# Mutating an antibody Fv against MATA-HMG

The target was MATA-HMG from Rhizophagus: MSIVQEVEMLRQEIANGPPLFPPPNDNAEELSKQFKRKNTRSKKLVNCRMLVCYFIRNQTQQTYRKYVINKVAGELWRTTTRNNKLAYKNLCNQINSIINQ

The starting Fv, numbered sequentially along its heavy (H:) and light (L:) chains, was: VH: QVQLQQSGPRLVRPSQTLSLTCAISGDSITTDGYEWSWIRQSPSRGLEWLGRTDYYGIFFNDYAVSVKSRITVNPDTSRNQFTLQLNSVTPEDTALYYCAREVYDDDGDLIDYWGQGTLVTVSS VL: QSALTQPASVSGSPGQSITISCTGTSSDIGNSDPVSWYQQHPDKAPKVLLYDVNKRPSGVSSRFSGSKSGNTASLTISGLQAEDQADYHCSSYVKYKGYVFGGGTKLTVL

Modelled complex:
């Protein structure tokens, strides 16, 4: 399957699936476990793109290449509402507060 | 400071291929959050976004429907530049061509740097 | 044939306020589609004035403000100055399709 076909396939699966905006799961404690790093001194912040990518993987039936998921996540972010962006930003802030305690 | 420097022929004959190059300084073509596009301007159509190349671990392209069958935008990481190739041109492709940087991040979506522009005439 | 409709020209006197409209269909300038505005002086490349409807980049005067209601975005220039005489272009980003532009508005400062 070409990368172009895979992008279109993912766009269609998302359009036909559960909404990704607002965040489908707002439980920052639960989500923080997916991003927590063991035995590392580096503090890597979770950003909104990473969260959207996580939800795409969690809600899609088919497996998509990492780069394809990243591309489509970026497209969705560019066109979602200001309120949805704020919801993701607040959730990211909560997750980061938990991870970096 | 980011600069976009354009080069390429200013006169192209009908049915041939229009080719332009945009060299990037002050930034990398693979920098996360930036996308690299071609936009043209004519008196009859105003500003018209043609397409872009963008990097998400590999390069992707997106093209405007109006030119999708004829356009290619090629990134070149070794030279830190990207090219426009528009095939089968007609006089309707006569325009002032700009390369540009698109920025998207948590704060917004905009076109923040533009090249100097190249007037391309398609004529016999 | 621009996706977004702007008036072809507007004029105003120094010190006045003027507003430039930008209207399209819901598919071209809908609720979630970010709107940006570009100023273009003669023989120059466009320069961004506003993005995300009403945000100003660093260095852009607070005399420039933006709003959006329904499928219409507006650029307002207050305290009009001679240097504001230029072409103004609105733009929206359309999901999976990229940027669409208005036809441009020539502002004359009388």
């Amino acid at each position: 399957m070409s990368i172009v076909q895979e992008v279109e396939m993912l766009r269609q699966e998302i359009a036909n699936g559960p909404p990704l905006f607002p965040p489908p799961n707002d439980n920052a404690e639960e989500l923080s476990k997916q991003f927590k790093r063991k035995n590392t001194r580096s503090k890597k912040l979770v950003n909104c793109r990473m969260l959207v990518c996580y939800f795409i993987r969690n809600q899609t039936q088919q497996t998509y290449r990492k780069y394809v998921i990243n591309k489509v996540a970026g497209e969705l972010w560019r066109t979602t509402t200001r309120n949805n962006k704020l919801a993701y930003k607040n959730l990211c802030n909560q997750i980061n507060s938990i991870i970096n305690q | 400071q980011v600069q976009l420097q354009q080069s390429g022929p200013r006169l192209v004959r009908p049915s041939q291929t229009l080719s332009l190059t945009c060299a990037i300084s002050g930034d990398s073509i693979t920098t996360d959050g930036y996308e690299w596009s071609w936009i043209r301007q004519s008196p009859s159509r105003g500003l018209e976004w043609l397409g872009r190349t963008d990097y998400y671990g590999i390069f992707f392209n997106d093209y405007a429907v109006s030119v999708k069958s004829r356009i290619t935008v090629n990134p070149d990481t070794s030279r830190n530049q990207f090219t426009l190739q528009l095939n089968s041109v007609t006089p309707e492709d006569t325009a002032l061509y700009y390369c540009a940087r698109e920025v998207y991040d948590d704060d917004g979506d905009l076109i923040d740097y533009w090249g100097q522009g190249t007037l391309v005439t398609v004529s016999s | 044939q621009s996706a977004l409709t702007q008036p072809a020209s507007v004029s105003g006197s120094p010190g006045q306020s003027i507003t430039i409209s930008c209207t399209g269909t819901s598919s071209d300038i809908g609720n979630s589609d970010p709107v940006s505005w570009y100023q273009q002086h003669p023989d120059k490349a466009p320069k961004v004035l506003l993005y995300d409807v009403n945000k100003r980049p660093s260095g852009v005067s607070s005399r420039f403000s933006g709003s959006k209601s329904g499928n219409t975005a507006s650029l307002t220039i207050s305290g009009l100055q001679a240097e504001d005489q230029a072409d103004y272009h609105c733009s929206s980003y359309v999901k999976y399709k990229g940027y669409v532009f208005g036809g441009g508005t020539k502002l004359t400062v009388l």

Every structure and binding outcome here is a computed prediction, presumably a reasonable guess but never measured.

## H:Glu102Asp/H:Tyr104His/L:Tyr96Ile

The H:Glu102Asp/H:Tyr104His/L:Tyr96Ile design was predicted to bind far worse than the starting Fv. Originally, H:Glu102 formed a salt bridge with the target's Arg78 (target residues carry no prefix). H:Tyr104 lay against Arg78 and hydrogen-bonded to Arg49, while L:Tyr96 rested on Arg11 and Glu75. The mutant could not be placed reliably on the target, so its contacts offered no explanation. The starting Fv remained the current lead.

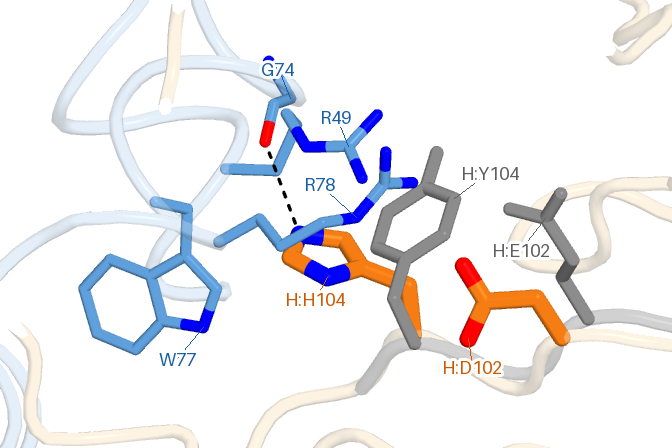
H:Tyr104His and H:Glu102Asp near Arg49, Gly74, Trp77 and Arg78, with old side chains gray, new ones orange and target residues blue. Here and below, any dashes link polar atoms that lie close in one sampled model; some don't hold up in repeat predictions, and the text doesn't count them.

## H:Gly57Val/H:Asp109Gln

Predictions placed H:Gly57Val/H:Asp109Gln below the current lead. H:Val57 settled against Tyr67, which glycine had only grazed, but neutral H:Gln109 touched Arg78 without the aspartate's salt bridge. H:Asp62 also lost its bridge to Arg11, so the missing charge pairs may have outweighed the added packing.

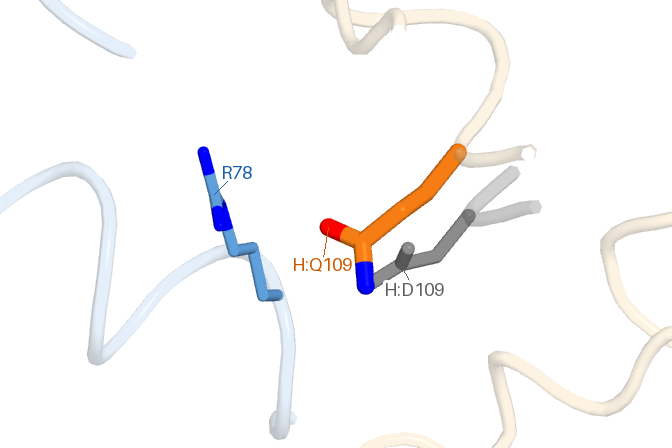
H:Asp109Gln beside Arg78.

## L:Ser32Gly/L:Pro34Thr/L:Lys95Leu

The outcome of L:Ser32Gly/L:Pro34Thr/L:Lys95Leu was a predicted gain in binding, making it the current lead. In CDR-L3, L:Lys95 had leaned on Thr79, whereas leucine also reached Glu75 and Leu76. A nonpolar side chain plausibly suited this helical patch. The CDR-L1 positions made only glancing contact before and after, though their mutations may also have contributed.

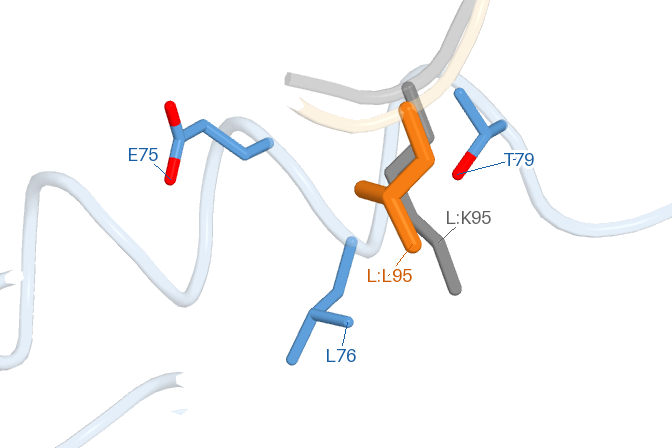
L:Lys95Leu with Glu75, Leu76 and Thr79.

## H:Tyr104Leu/H:Leu110Ala

The H:Tyr104Leu/H:Leu110Ala variant gained predicted affinity and became the current lead. In CDR-H3, H:Leu104 covered Gly74, Trp77 and Arg78, as tyrosine had in the previous lead, while H:110 made no lasting contact either way. Elsewhere, H:Asp32 gained a salt bridge to Arg49, H:Tyr56 met the same arginine, and H:Asp105 formed a backbone hydrogen bond with Trp77. The smaller side chains perhaps let the loops seat better.

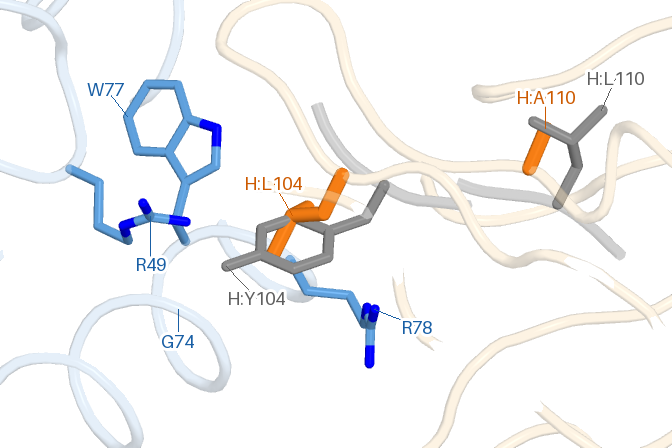
H:Tyr104Leu and H:Leu110Ala, shown with Arg49, Gly74, Trp77 and Arg78.

## H:Gly57Phe/H:Asp109Tyr

With H:Gly57Phe/H:Asp109Tyr, the Fv was expected to bind worse than the current lead. H:Phe57 added packing against Tyr67, while H:Tyr109 stayed against Arg78 but gave up the salt bridge. Again, bulk at H:57 apparently failed to make up for losing the acid at H:109.

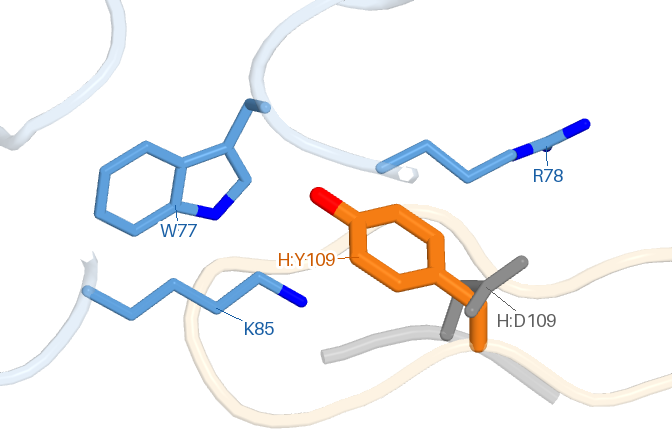
H:Asp109Tyr with Trp77, Arg78 and Lys85.

## H:Tyr56Asn/H:Ile58Ser/H:Asp105Leu

Modelling put H:Tyr56Asn/H:Ile58Ser/H:Asp105Leu behind the current lead. In CDR-H2, H:Tyr56 had spanned Arg49, Asn70 and Lys71, but asparagine met only Tyr67. H:Ser58 merely brushed Ile3 and Tyr67, where isoleucine had packed, and H:Leu105 lost the backbone hydrogen bond to Trp77. The small polar replacements probably covered this surface too thinly.

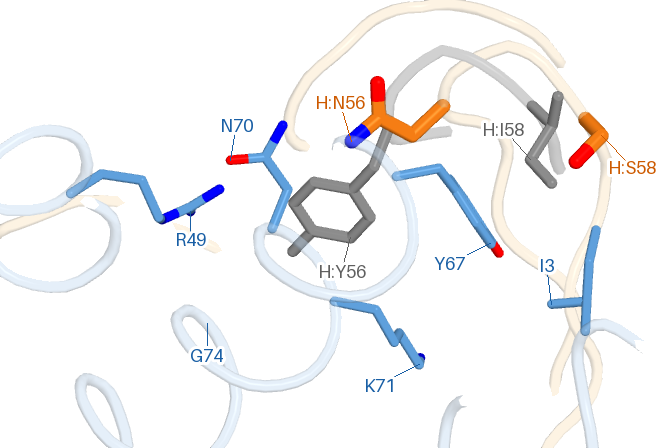
H:Tyr56Asn and H:Ile58Ser among Ile3, Arg49, Tyr67, Asn70 and Lys71.

## H:Arg52Tyr/L:Val53Asp

The result of H:Arg52Tyr/L:Val53Asp was a large loss of predicted binding. H:Arg52 had sat near the like charges of Lys71 and Arg78, and tyrosine instead hydrogen-bonded to Lys71. L:Asp53 turned a faint contact with Arg82 into a salt bridge. These attractive-looking changes did not explain the drop, although contacts with Cys48, Arg49 and Trp77 disappeared elsewhere.

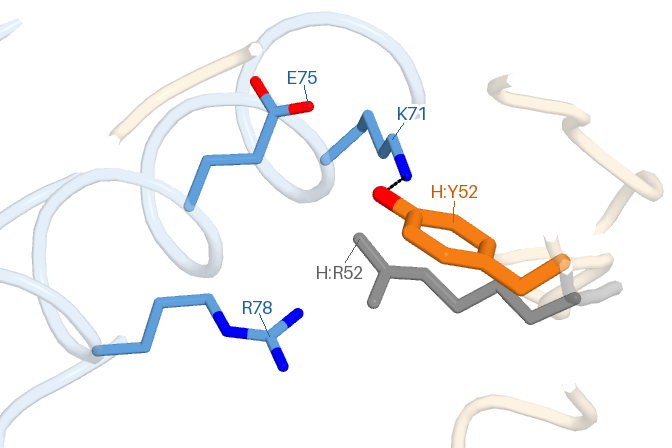
H:Arg52Tyr near Lys71, Glu75 and Arg78.

## H:Gly33Lys/H:Phe60Ile/L:Asn54Pro

The H:Gly33Lys/H:Phe60Ile/L:Asn54Pro variant lost predicted affinity. H:Ile60 kept phenylalanine's contacts with Ile3, Tyr67 and Lys71 but missed Val7, and proline removed the hydrogen bond from L:Asn54 to Arg82. H:Lys33 found no stable partner where glycine had skimmed Arg49, and neighboring H:Asp32 lost its salt bridge to that arginine.

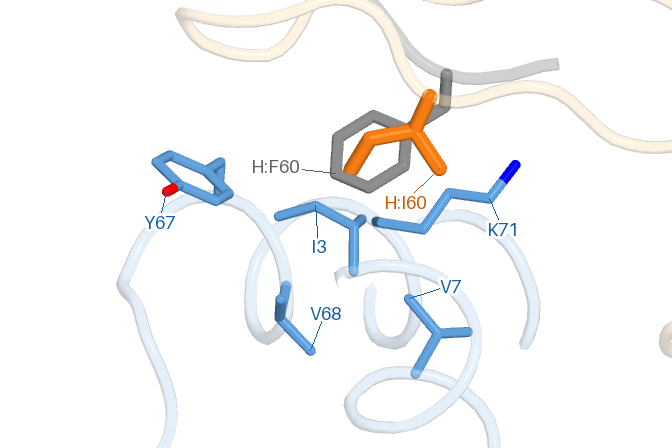
H:Phe60Ile with Ile3, Val7, Tyr67, Val68 and Lys71.

## H:Arg52Glu/L:Tyr96Gln

The H:Arg52Glu/L:Tyr96Gln design was predicted to bind far worse than the current lead. Reversing the charge at H:52 replaced an apparent repulsion with a salt bridge to Arg78. However, L:Gln96 kept Arg11 while losing Glu75, and the bridge between H:Asp62 and Arg11 broke. H:Arg52 may have had a structural role that its target contacts did not reveal.

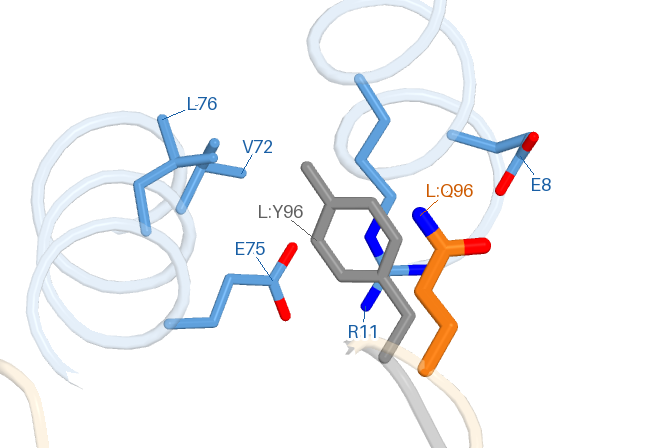
L:Tyr96Gln with Glu8, Arg11, Val72, Glu75 and Leu76.

## H:Leu104Trp/H:Asp107Glu/H:Ile111Leu

Computed binding for H:Leu104Trp/H:Asp107Glu/H:Ile111Leu fell below the current lead's. Tryptophan added Arg49 to leucine's partners, H:Glu107 preserved a salt bridge to Lys89, and H:111 still had no steady partner. Meanwhile, the hydrogen bonds from H:Asp105 to Trp77 and from H:Asp106 to the Cys48 backbone vanished, suggesting that the larger residues shifted CDR-H3.

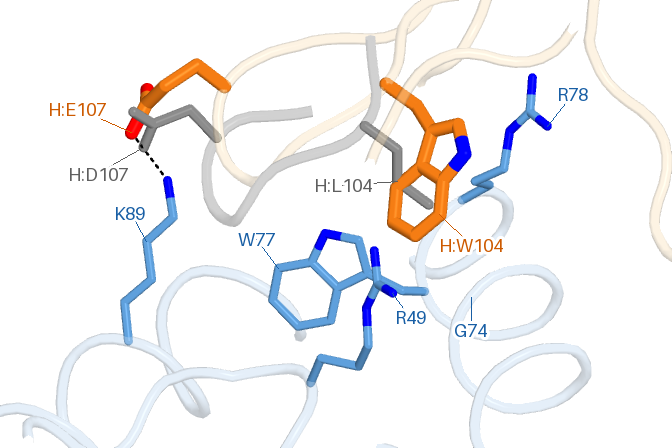
H:Leu104Trp and H:Asp107Glu with Arg49, Gly74, Trp77, Arg78 and Lys89.

## H:Phe60Ile/H:Glu102Asp/L:Tyr93Asn

The outcome of H:Phe60Ile/H:Glu102Asp/L:Tyr93Asn was weaker predicted binding. H:Ile60 again missed Val7, and H:Asp102, a carbon shorter than glutamate, lost the salt bridge to Arg78. L:Asn93 still touched Arg78 but lacked tyrosine's hydrogen bond to it and its contact with Thr79. Each replacement seemed to fall short of a partner.

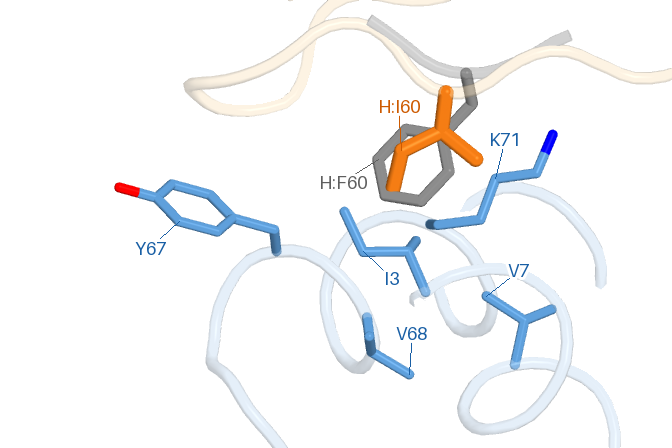
H:Phe60Ile near Ile3, Val7, Tyr67, Val68 and Lys71.

## H:Asp32Glu/H:Ile58Asp/L:Asp52Gly

The H:Asp32Glu/H:Ile58Asp/L:Asp52Gly variant gave up modelled affinity. Despite keeping its charge, H:Glu32 lost the salt bridge to Arg49. H:Asp58 lost Tyr67 and put a charge against nonpolar Ile3, probably a poor match. L:Gly52 retained a backbone hydrogen bond with Arg82 but could not pair with Lys85 as aspartate had.

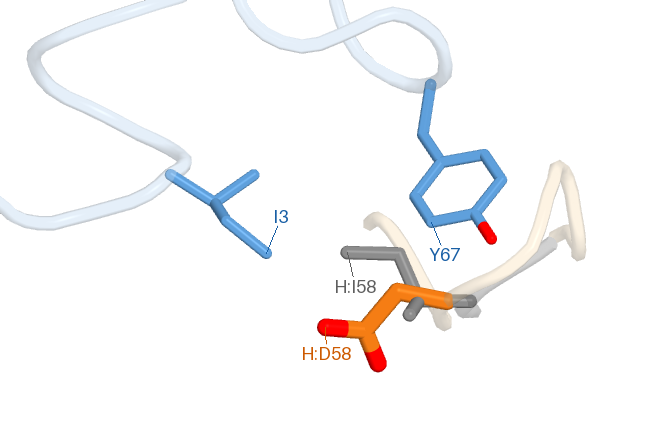
H:Ile58Asp beside Ile3 and Tyr67.

## H:Tyr56Glu/H:Leu104Tyr/L:Tyr96Trp

With H:Tyr56Glu/H:Leu104Tyr/L:Tyr96Trp, binding was expected to be worse than the current lead's. H:Glu56 traded aromatic packing for a salt bridge to Arg49 and a hydrogen bond to Asn70. H:Tyr104 also bonded to Arg49 but left Trp77, while L:Trp96 extended onto Val72 and Leu76. Losses elsewhere, involving Val7, Arg11 and Cys48, may have outweighed these additions.

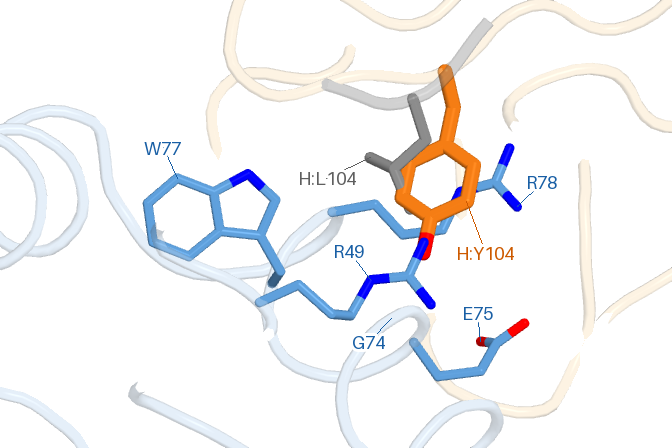
H:Leu104Tyr with Arg49, Gly74, Glu75, Trp77 and Arg78.

## H:Ile58Val/H:Phe60Leu

Predictions placed H:Ile58Val/H:Phe60Leu about level with the current lead, which was retained. H:Val58 held Tyr67 but released Ile3, and H:Leu60 kept phenylalanine's partners except Val7. Glu75 gained a salt bridge from H:Arg52 and a hydrogen bond from L:Tyr93, possibly offsetting the reduced packing.

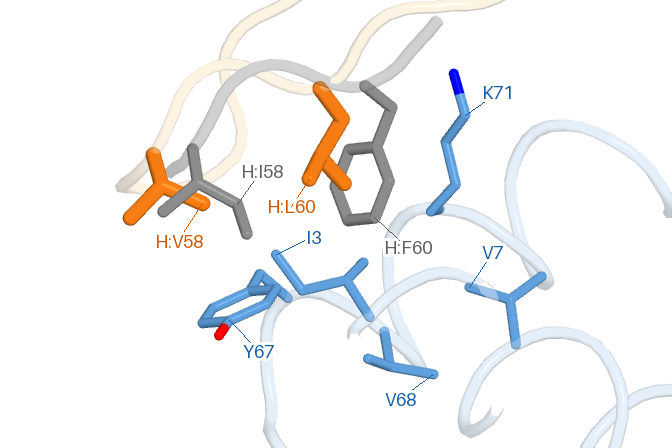
H:Phe60Leu and H:Ile58Val with Ile3, Val7, Tyr67, Val68 and Lys71.

## H:Asp106Leu/L:Gly32Leu/L:Tyr96Ser

The result of H:Asp106Leu/L:Gly32Leu/L:Tyr96Ser was a steep fall in predicted binding. H:Asp106 had nestled against Cys48 and hydrogen-bonded to its backbone, which a leucine side chain cannot do. H:Leu106 disengaged, and L:Ser96 lost tyrosine's hold on Arg11 and Glu75. L:Leu32, like glycine, only grazed Thr79, apparently offering little in return.

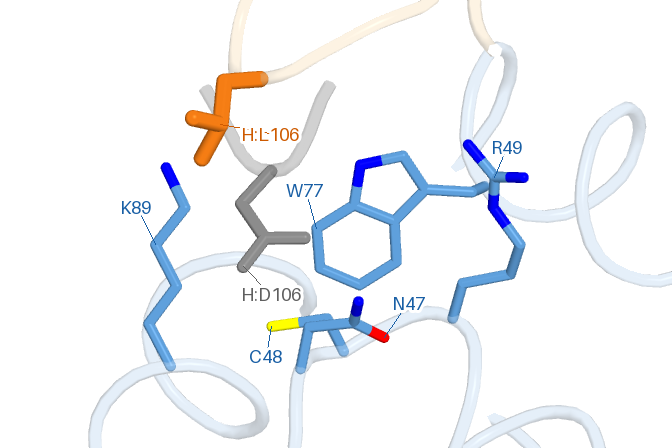
H:Asp106Leu with Asn47, Cys48, Arg49, Trp77 and Lys89.

## H:Glu35Leu/H:Ile58Val

The H:Glu35Leu/H:Ile58Val variant gained predicted affinity and took over as the current lead. In CDR-H1, H:Leu35 replaced a salt bridge to Arg78 with packing, and L:Tyr99 regained a hydrogen bond to that arginine. H:Val58 again kept Tyr67 but not Ile3. With H:Glu102 and H:Asp109 already paired to Arg78, another acid may have been unnecessary, though neither mutation was tested alone.

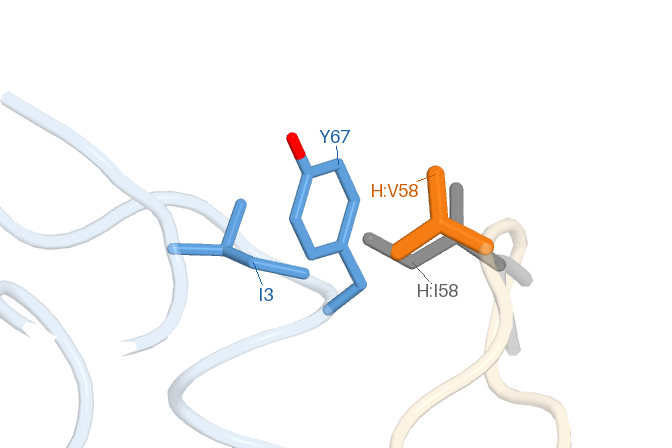
H:Ile58Val beside Ile3 and Tyr67.

## H:Phe60Asn/H:Asp107Gln

The H:Phe60Asn/H:Asp107Gln design was predicted to bind worse than this new lead. Asparagine kept only Tyr67 from phenylalanine's broad footprint, and neutral H:Gln107 lost the salt bridge to Lys89. H:Asp54 also parted from Lys71, so both hydrophobic coverage and charge pairing appeared to suffer.

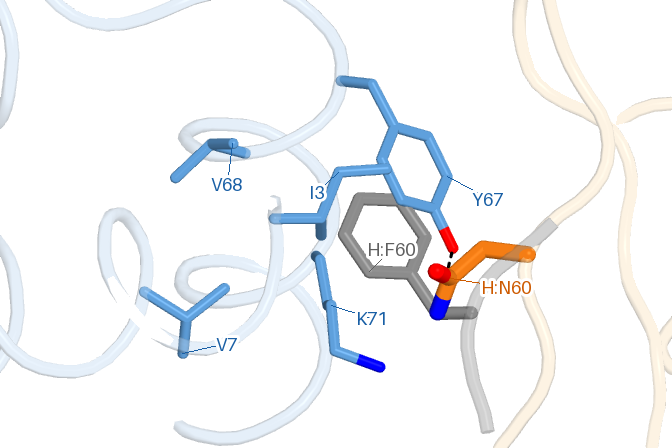
H:Phe60Asn with Ile3, Val7, Tyr67, Val68 and Lys71.

## H:Val58Phe/H:Asp106Ser/L:Pro57Ala

Modelling ranked H:Val58Phe/H:Asp106Ser/L:Pro57Ala below the current lead. H:Phe58 reached Ile3 as well as Tyr67, but H:Ser106 exchanged aspartate's contacts with Asn47 and Cys48 for a backbone hydrogen bond with Lys89. L:57 made no lasting contact in either form. Losing the Cys48 anchor may have cost more than the ring supplied.

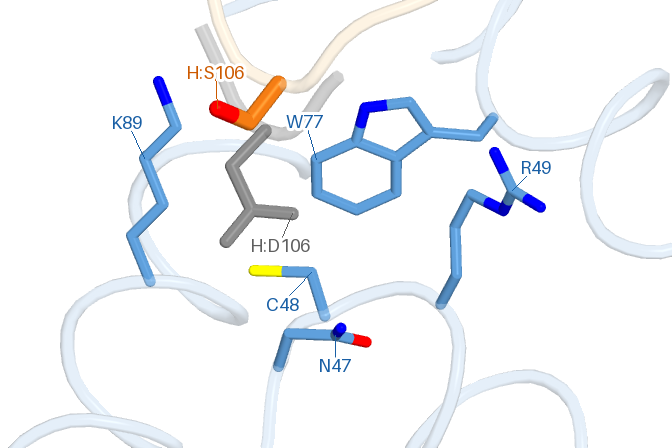
H:Asp106Ser with Asn47, Cys48, Arg49, Trp77 and Lys89.

## What the predictions favored

The best design carried H:Glu35Leu/H:Ile58Val/H:Tyr104Leu/H:Leu110Ala and L:Ser32Gly/L:Pro34Thr/L:Lys95Leu. It was predicted to bind far better than the starting Fv, with a confidently modelled interface.

Its sequence was: VH: QVQLQQSGPRLVRPSQTLSLTCAISGDSITTDGYLWSWIRQSPSRGLEWLGRTDYYGVFFNDYAVSVKSRITVNPDTSRNQFTLQLNSVTPEDTALYYCAREVLDDDGDAIDYWGQGTLVTVSS VL: QSALTQPASVSGSPGQSITISCTGTSSDIGNGDTVSWYQQHPDKAPKVLLYDVNKRPSGVSSRFSGSKSGNTASLTISGLQAEDQADYHCSSYVLYKGYVFGGGTKLTVL

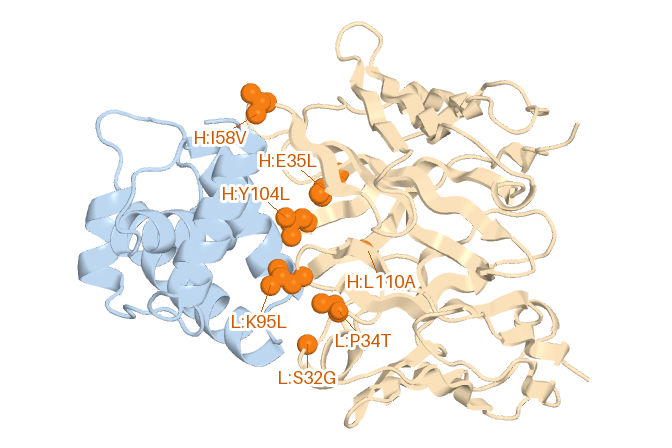
The final complex, with the target pale blue, the binder pale orange and side chains that differ from the start as orange spheres.

The predictions favored acids of the appropriate reach facing this positively charged surface. H:Glu102 and H:Asp109 paired with Arg78, supported by packing from H:Leu35 and H:Leu104 and hydrogen bonds from L:Tyr93 and L:Tyr99. Around them, H:Asp32 met Arg49, H:Asp54 met Lys71, H:Asp62 met Arg11 and Lys71, H:Asp107 met Lys89, and L:Asp52 met Lys85. H:Asp106 held the Cys48 backbone, and L:Asn54 bonded to Arg82.

For packing, they favored modest aliphatic side chains at H:58 against Tyr67, H:104 against Gly74 and Trp77, and L:95 against Leu76. Aromatics suited H:56 by Asn70 and Lys71, H:60 over Ile3 and Val7, and L:96 by Arg11 and Glu75, although leucine at H:60 was tolerated alongside H:Val58.

They disfavored designs that removed the acids at H:106 or H:109, put small polar residues at H:56, H:58, H:60 or L:96, returned a large ring to H:104, or replaced H:Arg52 despite its seemingly awkward charge. Because the mutations came in groups, each of these preferences remained an inference.